# Tuning a minibinder against a DUF2283 domain-containing protein

The surface this binder covers is largely hydrophobic: nonpolar side chains from strands and a helical stretch, along with loop backbone and a few acidic residues. It belongs to a DUF2283 domain-containing protein from a Thermoprotei archaeon, and the binder is a 70-residue miniprotein with three helices.

Target sequence: MRVMYDNRHDILYLIFKEDHAHDTVEVCEDVYVEFNERGEVIGIEIWRASELIIRPIVSEIAKEIQSFLVKVNKINK

Starting binder: DREFTDFVRRSLEIVRDMPPLGKPFALLAFIIYAARVSDGEISPATGFRQLSAVFAIIRERAERRERRRQ

Backbone model:
Amino acid sequence: MRVMYDNRHDILYLIFKEDHAHDTVEVCEDVYVEFNERGEVIGIEIWRASELIIRPIVSEIAKEIQSFLVKVNKINK
Amino acid sequence: DREFTDFVRRSLEIVRDMPPLGKPFALLAFIIYAARVSDGEISPATGFRQLSAVFAIIRERAERRERRRQ
């Protein structure tokens, strides 16, 4: 699998097979699956990847760390 | 590869139905397992079983976090 990121359009490409994309199907909001003419999956496009994946994950991690630090400070006081 | 295509379809259907707080984590987990299956490290069947177990954990934690926010 190859991974390519288009930072201009914020698109994460997962490339499983170098082939011609015959059909593209939106399976989830902002997630597109590419198929060849034989119906085999060849790639996935994740649009708004920084907003859909990275920022939500970082935000949730930051909230959990902040909550933990508050609890630790209460215990130590 | 029909098995890999089935792996992708089934996994992304679960991601689509994931609670909002869990979807980013489910997508990340899917990417990790898709790489392993695509690279031949594990079979599509093994990949789906392991990823499904990870999805269950993500869903449970997302549902628990939503209860705490309410």

Nothing here is measured: the structures and all effects on binding are a model's predictions. Each candidate makes replacements in the template, the best design so far. Replacements always belong to the binder, and target residues are identified as such.

## Phe4Met and Pro24Met

Problem: What happens with Phe4Met in helix 1 and Pro24Met in helix 2?

Solution: Predicted binding is greatly reduced. In the template, Phe4 rests against target Phe16, and Pro24 against target Pro56 and Ile57. The candidate has no reliably modelled position on the target. Flexible methionines may substitute poorly for these rings, but their effects cannot be separated.

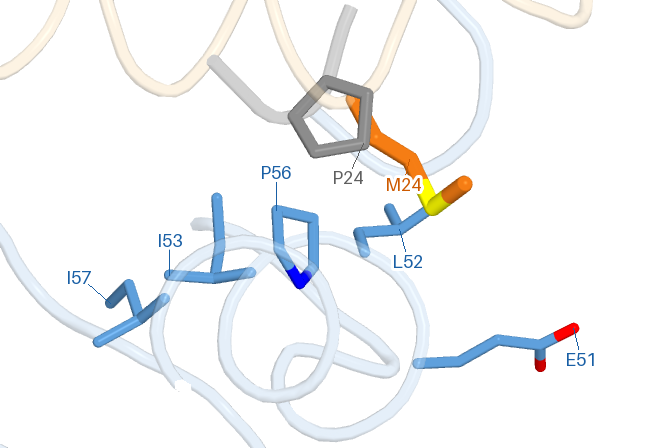
Pro24Met, with the old side chain gray, the new one orange, and target residues including Ile53, Pro56 and Ile57 blue. Throughout, dashed lines are the polar contacts of just the one model drawn; a bond that most other predictions lack is treated as absent in the text.

## Asp1Ser and Thr5Asn

Problem: How do Asp1Ser at the amino terminus and Thr5Asn in helix 1 fare?

Solution: Predicted binding is improved, and both enter the template. Ser1 gives up the backbone hydrogen bond from Asp1 to target Glu40. Asn5 keeps threonine's packing against target Val41 and its hydrogen bond to that residue's backbone, while also bonding to the backbone of target Gly39. The amide's longer reach plausibly suits this loop, although Ser1 may contribute.

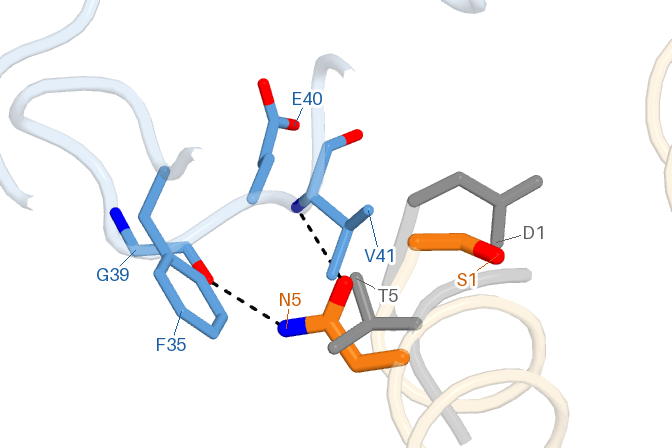
Thr5Asn and Asp1Ser beside target Gly39, Glu40 and Val41.

## Arg16Trp and Pro24Met

Problem: What follows when Arg16Trp in helix 1 accompanies Pro24Met?

Solution: The pair is predicted to weaken binding sharply. Arg16 lies against target Cys28, and Pro24 against target Leu52, Pro56 and Ile57, but the candidate's placement is too uncertain to assign contacts. Pro24Met recurs in a large loss, making it a suspect without clearing tryptophan.

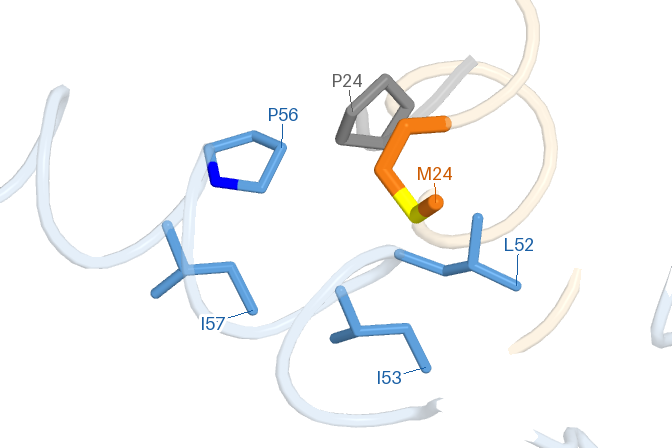
Pro24Met with target Leu52, Ile53, Pro56 and Ile57.

## Leu27Gln and Asp39Phe

Problem: How does helix 2 take Leu27Gln and Asp39Phe?

Solution: They are predicted to destabilize the complex severely. Leu27 normally meets target Ile53, and Asp39 hydrogen-bonds to the backbone of target Met1. No dependable arrangement emerges afterward. Glutamine may be too polar for the isoleucine, and a phenylalanine side chain cannot supply aspartate's bond.

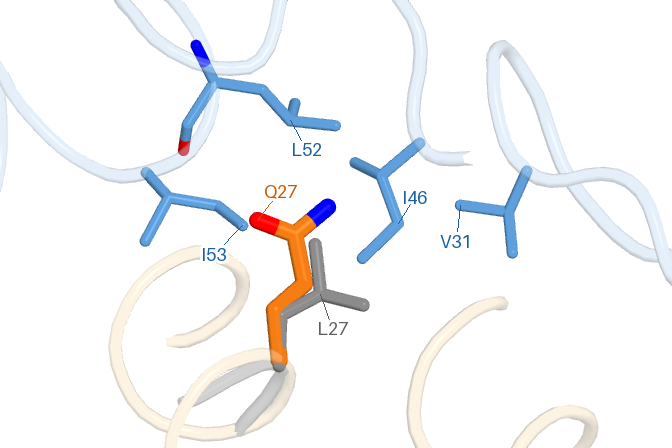
Leu27Gln overlaid on the template's pose, near target Val31, Ile46, Leu52 and Ile53.

## Phe25Gln and Ala35Lys

Problem: What do Phe25Gln and Ala35Lys do in helix 2?

Solution: Predicted binding is reduced. Phe25 spans target Ile57 and Glu60, whereas Gln25 reaches only the isoleucine. Lys35 touches target Met1 as alanine does. Losing the broad aromatic face is a likely cost, though lysine may share the blame.

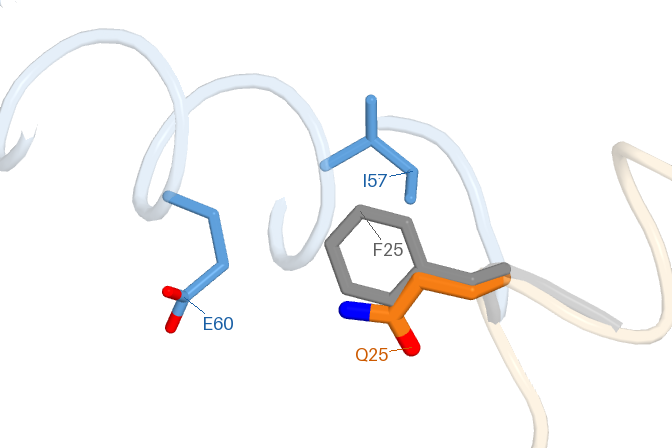
Phe25Gln beside target Ile57 and Glu60.

## Leu28Met and Ser38Tyr

Problem: What is the effect of Leu28Met and Ser38Tyr, both in helix 2?

Solution: This candidate is predicted to weaken binding. Met28 adds target Ile53 to leucine's contact with target Ile57. Tyr38 retains serine's contact with target Phe16, bonds to its backbone and reaches target Met1. These added contacts do not explain the loss.

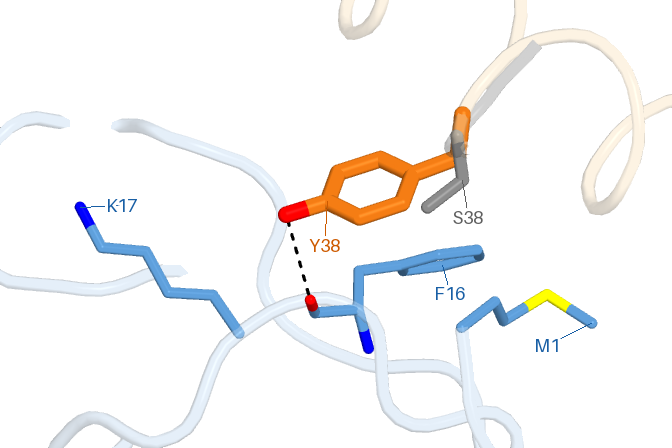
Ser38Tyr with target Met1, Phe16 and Lys17.

## Leu12Trp and Asp39Leu

Problem: What comes of Leu12Trp in helix 1 with Asp39Leu?

Solution: Predicted binding is steeply reduced, with no trustworthy bound structure. The template's Leu12 fits against target Val27 and Val31, where tryptophan may be too bulky. Leu39 also lacks the carboxylate suited to the backbone of target Met1.

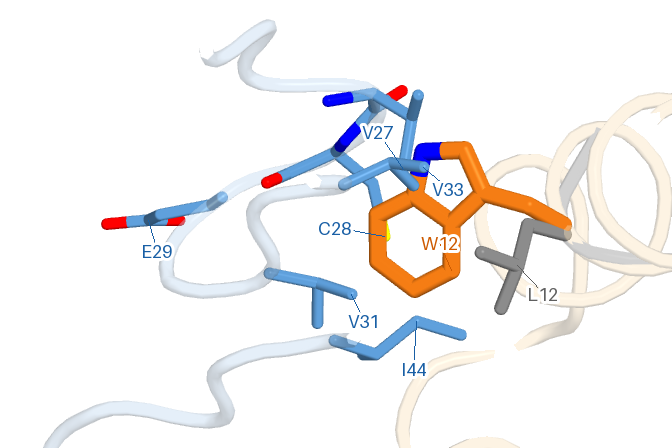
Leu12Trp superimposed on the template's pose, near target Val27, Val31 and Val33.

## Arg9Leu and Arg65Lys

Problem: How do Arg9Leu in helix 1 and Arg65Lys in helix 3 affect the complex?

Solution: They are predicted to stabilize it, and join Ser1 and Asn5 in the template. Arg9 has no persistent contact in the outgoing template, while Leu9 grazes target Val27 and Phe35. Lys65 preserves arginine's salt bridge to target Glu60, and Asn5 gains packing against target Glu40. Leucine may better suit its nonpolar neighbours, but neither replacement can be credited alone.

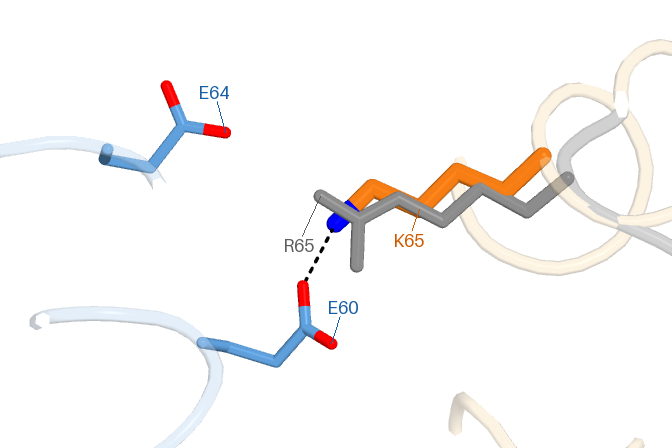
Arg65Lys beside target Glu60 and Glu64.

## Leu12Gln and Pro24Tyr

Problem: How does this template respond to Leu12Gln and Pro24Tyr?

Solution: Predicted binding is greatly reduced. Gln12 keeps target Val27 but loses Val31. Tyr24 stays on target Pro56 and trades Ile57 for packing and a hydrogen bond with Glu60. Binder Phe25 and Ile31 also lose target Ile57 and Ile46, respectively, suggesting that the new bond cannot repay disrupted hydrophobic packing.

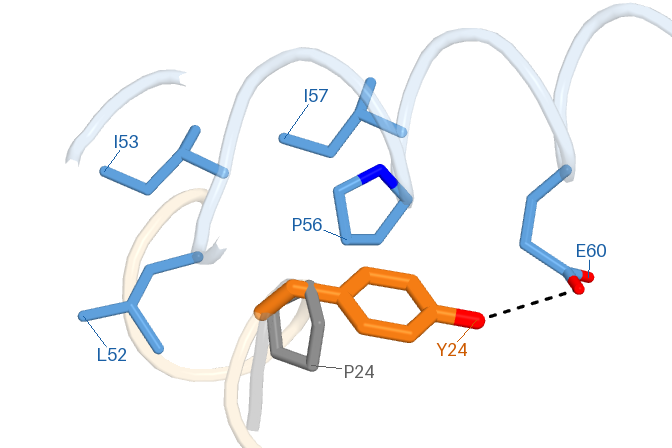
Pro24Tyr with target Pro56, Ile57 and Glu60.

## Phe4Glu and Arg69Tyr

Problem: What results from Phe4Glu together with Arg69Tyr in helix 3?

Solution: The pair is predicted to weaken binding. Glu4 abandons phenylalanine's contacts with target Phe16 and Val41, and position 69 engages nothing consistently before or after. Binder Val8 picks up target Phe16 and Ile44, and Ser38 bonds to the backbone of target Met1, but these gains apparently cannot offset exchanging a ring for a charge.

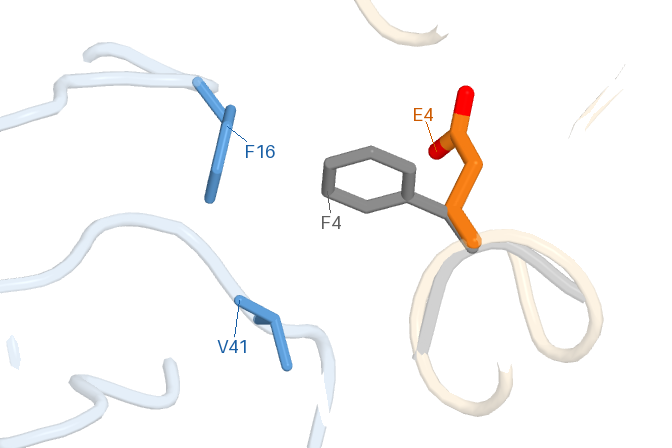
Phe4Glu beside target Phe16 and Val41.

## Phe4Ile and Pro24Met

Problem: What if Phe4Ile is paired with Pro24Met?

Solution: A large reduction in binding is predicted. Ile4 lets go of target Phe16 and Val41, while Met24 holds target Pro56 without Ile57. Binder Phe25 also leaves that isoleucine, and Lys65 loses its salt bridge. New contacts from Ser1 to target Glu40 and Val8 to target Phe16 seem insufficient to compensate.

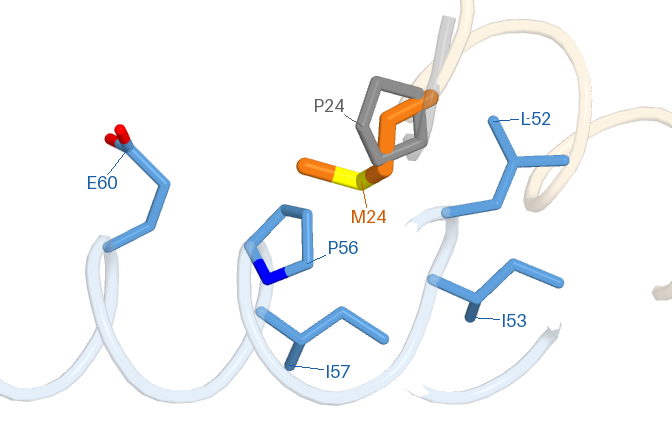
Pro24Met near target Pro56, Ile57 and Glu60.

## Phe4Trp and Leu12Met

Problem: How does helix 1 take Phe4Trp and Leu12Met?

Solution: Predicted binding is essentially unchanged, so the template stays. Trp4 remains on target Phe16 and swaps packing against target Val41 for a hydrogen bond to its backbone. Met12 keeps target Val27 but not Val31. Retaining an aromatic ring and a roughly leucine-sized nonpolar chain may be enough.

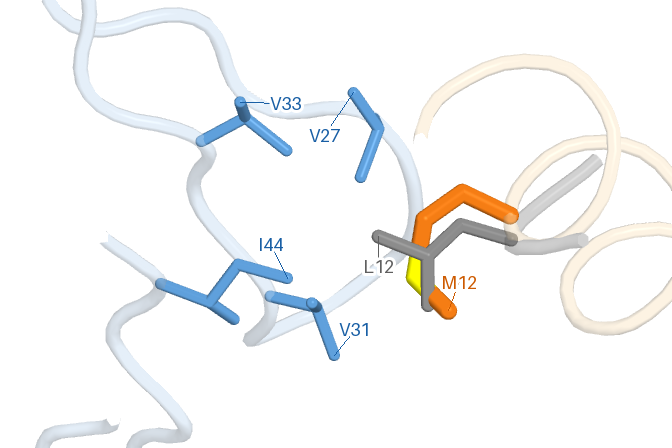
Leu12Met with target Val27, Val31, Val33 and Ile44.

## Leu12Ser and Ala35Pro

Problem: What do Leu12Ser and Ala35Pro bring?

Solution: They are predicted to destabilize the complex greatly. Ser12 retains only target Val27, although the tolerated methionine does the same. Pro35 still touches target Met1, but Asp39 loses its bond there, perhaps because proline distorts helix 2. Binder Ile31 and Ser38 gain target Leu12 and Met1, respectively, without rescuing the candidate.

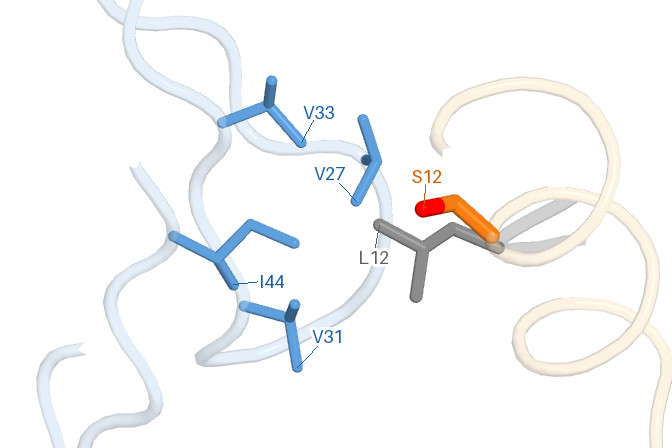
Leu12Ser near target Val27, Val31, Val33 and Ile44.

## Asn5His and Ser38Phe

Problem: Where do Asn5His and Ser38Phe lead?

Solution: Predicted binding is sharply reduced. His5 stays against target Val41 but loses Glu40 and the backbone bonds to Gly39 and Val41. Phe38 adds target Met1 to Phe16, while binder Ala34 loses target Phe16 and Phe4 loses target Val41. Both missing bonds and crowding could contribute.

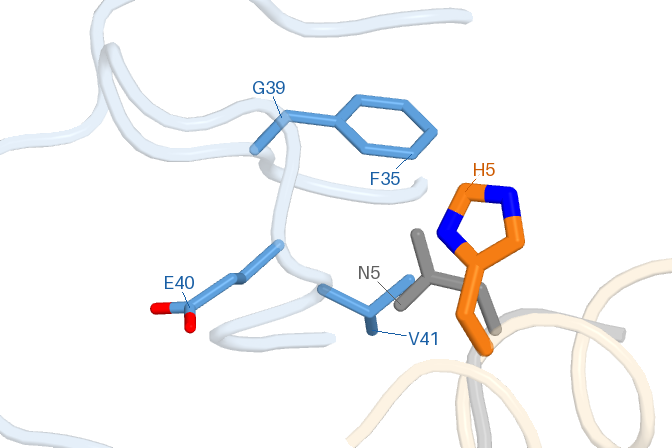
Asn5His beside target Gly39, Glu40 and Val41.

## Asn5Ile and Ala35Tyr

Problem: How do Asn5Ile and Ala35Tyr compare with the template?

Solution: They are predicted to weaken binding severely. Ile5 preserves packing against target Glu40 and Val41, but its side chain cannot hydrogen-bond to the loop. Tyr35, like alanine, touches target Met1. Packing alone seems inadequate at position 5, though tyrosine's bulk may also matter.

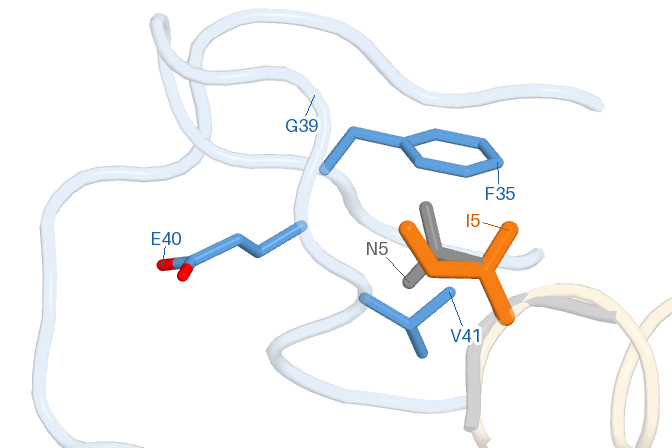
Asn5Ile with target Gly39, Glu40 and Val41.

## Leu12Val and Asp39Ile

Problem: What happens with Leu12Val and Asp39Ile?

Solution: Predicted binding is greatly reduced. Val12 reaches target Val27 but not Val31, and Ile39 merely brushes target Met1 instead of bonding to it. Binder Leu9 settles against target Phe35, but Phe4 and Ser38 lose target Val41 and Phe16, respectively. Both replacements branch near the backbone, which may also unsettle their helices.

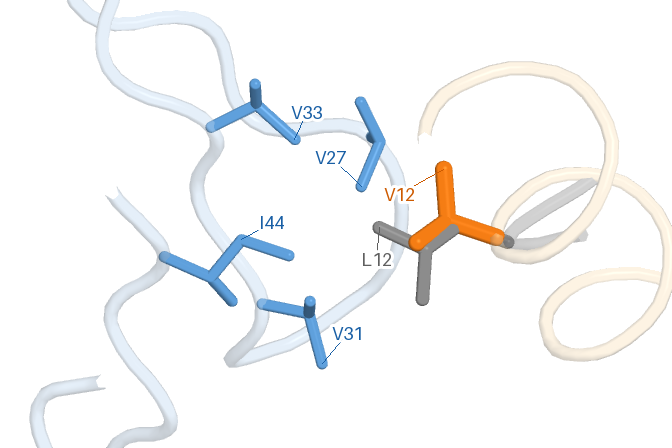
Leu12Val near target Val27, Val31, Val33 and Ile44.

## Ala35Asp and Arg61Lys

Problem: What is the effect of Ala35Asp with Arg61Lys in helix 3?

Solution: Predicted binding is about unchanged, and neither is kept. Asp35 maintains alanine's contact with target Met1, while neither residue at position 61 has a lasting target partner. Position 35 thus appears able to accept a small charged side chain.

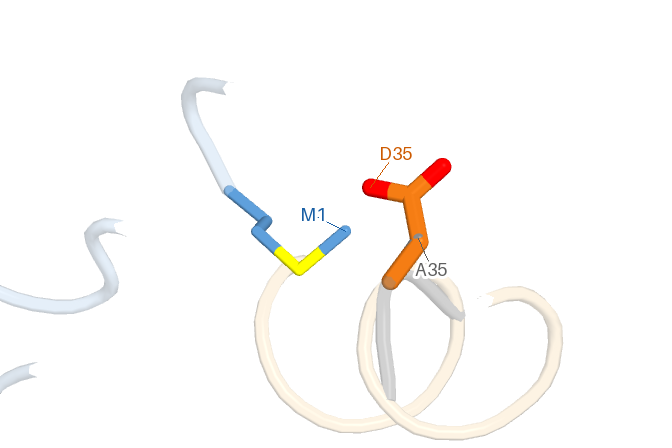
Ala35Asp beside target Met1.

## The design with Asp1Ser, Thr5Asn, Arg9Leu and Arg65Lys

The best design carries these four replacements, with improved predicted binding over the start and a confidently modelled interface.

Final sequence: SREFNDFVLRSLEIVRDMPPLGKPFALLAFIIYAARVSDGEISPATGFRQLSAVFAIIRERAERKERRRQ

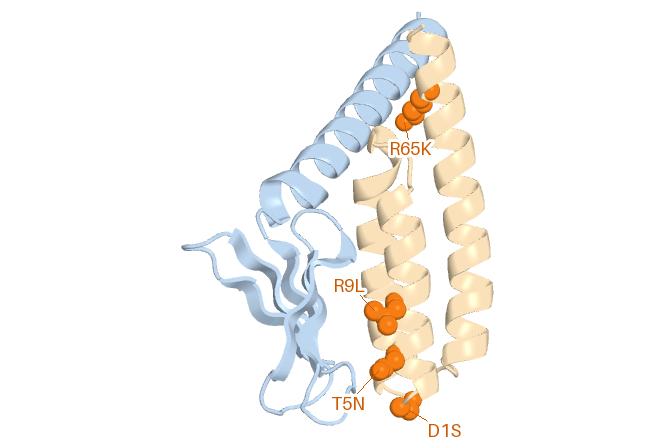
The whole final complex, with the target pale blue, the binder pale orange and side chains that differ from the start as orange spheres.

Because replacements come in pairs, preferences at single positions are inferences. In helix 1, the predictions favor an aromatic residue at 4 against target Phe16 and a medium-sized nonpolar one at 12 against target Val27, supported by binder Val8, Leu9 and Arg16. In helix 2, they favor Pro24, Phe25, Leu27 and Leu28 over target Ile53, Pro56 and Ile57. Binder Phe30, Ile31 and Ala34, never varied, cover target Leu14, Phe16, Ile44 and Ile46.

The favored polar anchors are Asn5 for the backbone of target Gly39 and Val41, Asp39 for that of target Met1, and a positive charge at 65 for target Glu60. The predictions argue against replacing Pro24, putting polar residues at 12, 25 or 27, making 5 or 39 hydrophobic, and introducing proline at 35 or large rings at 35 or 38.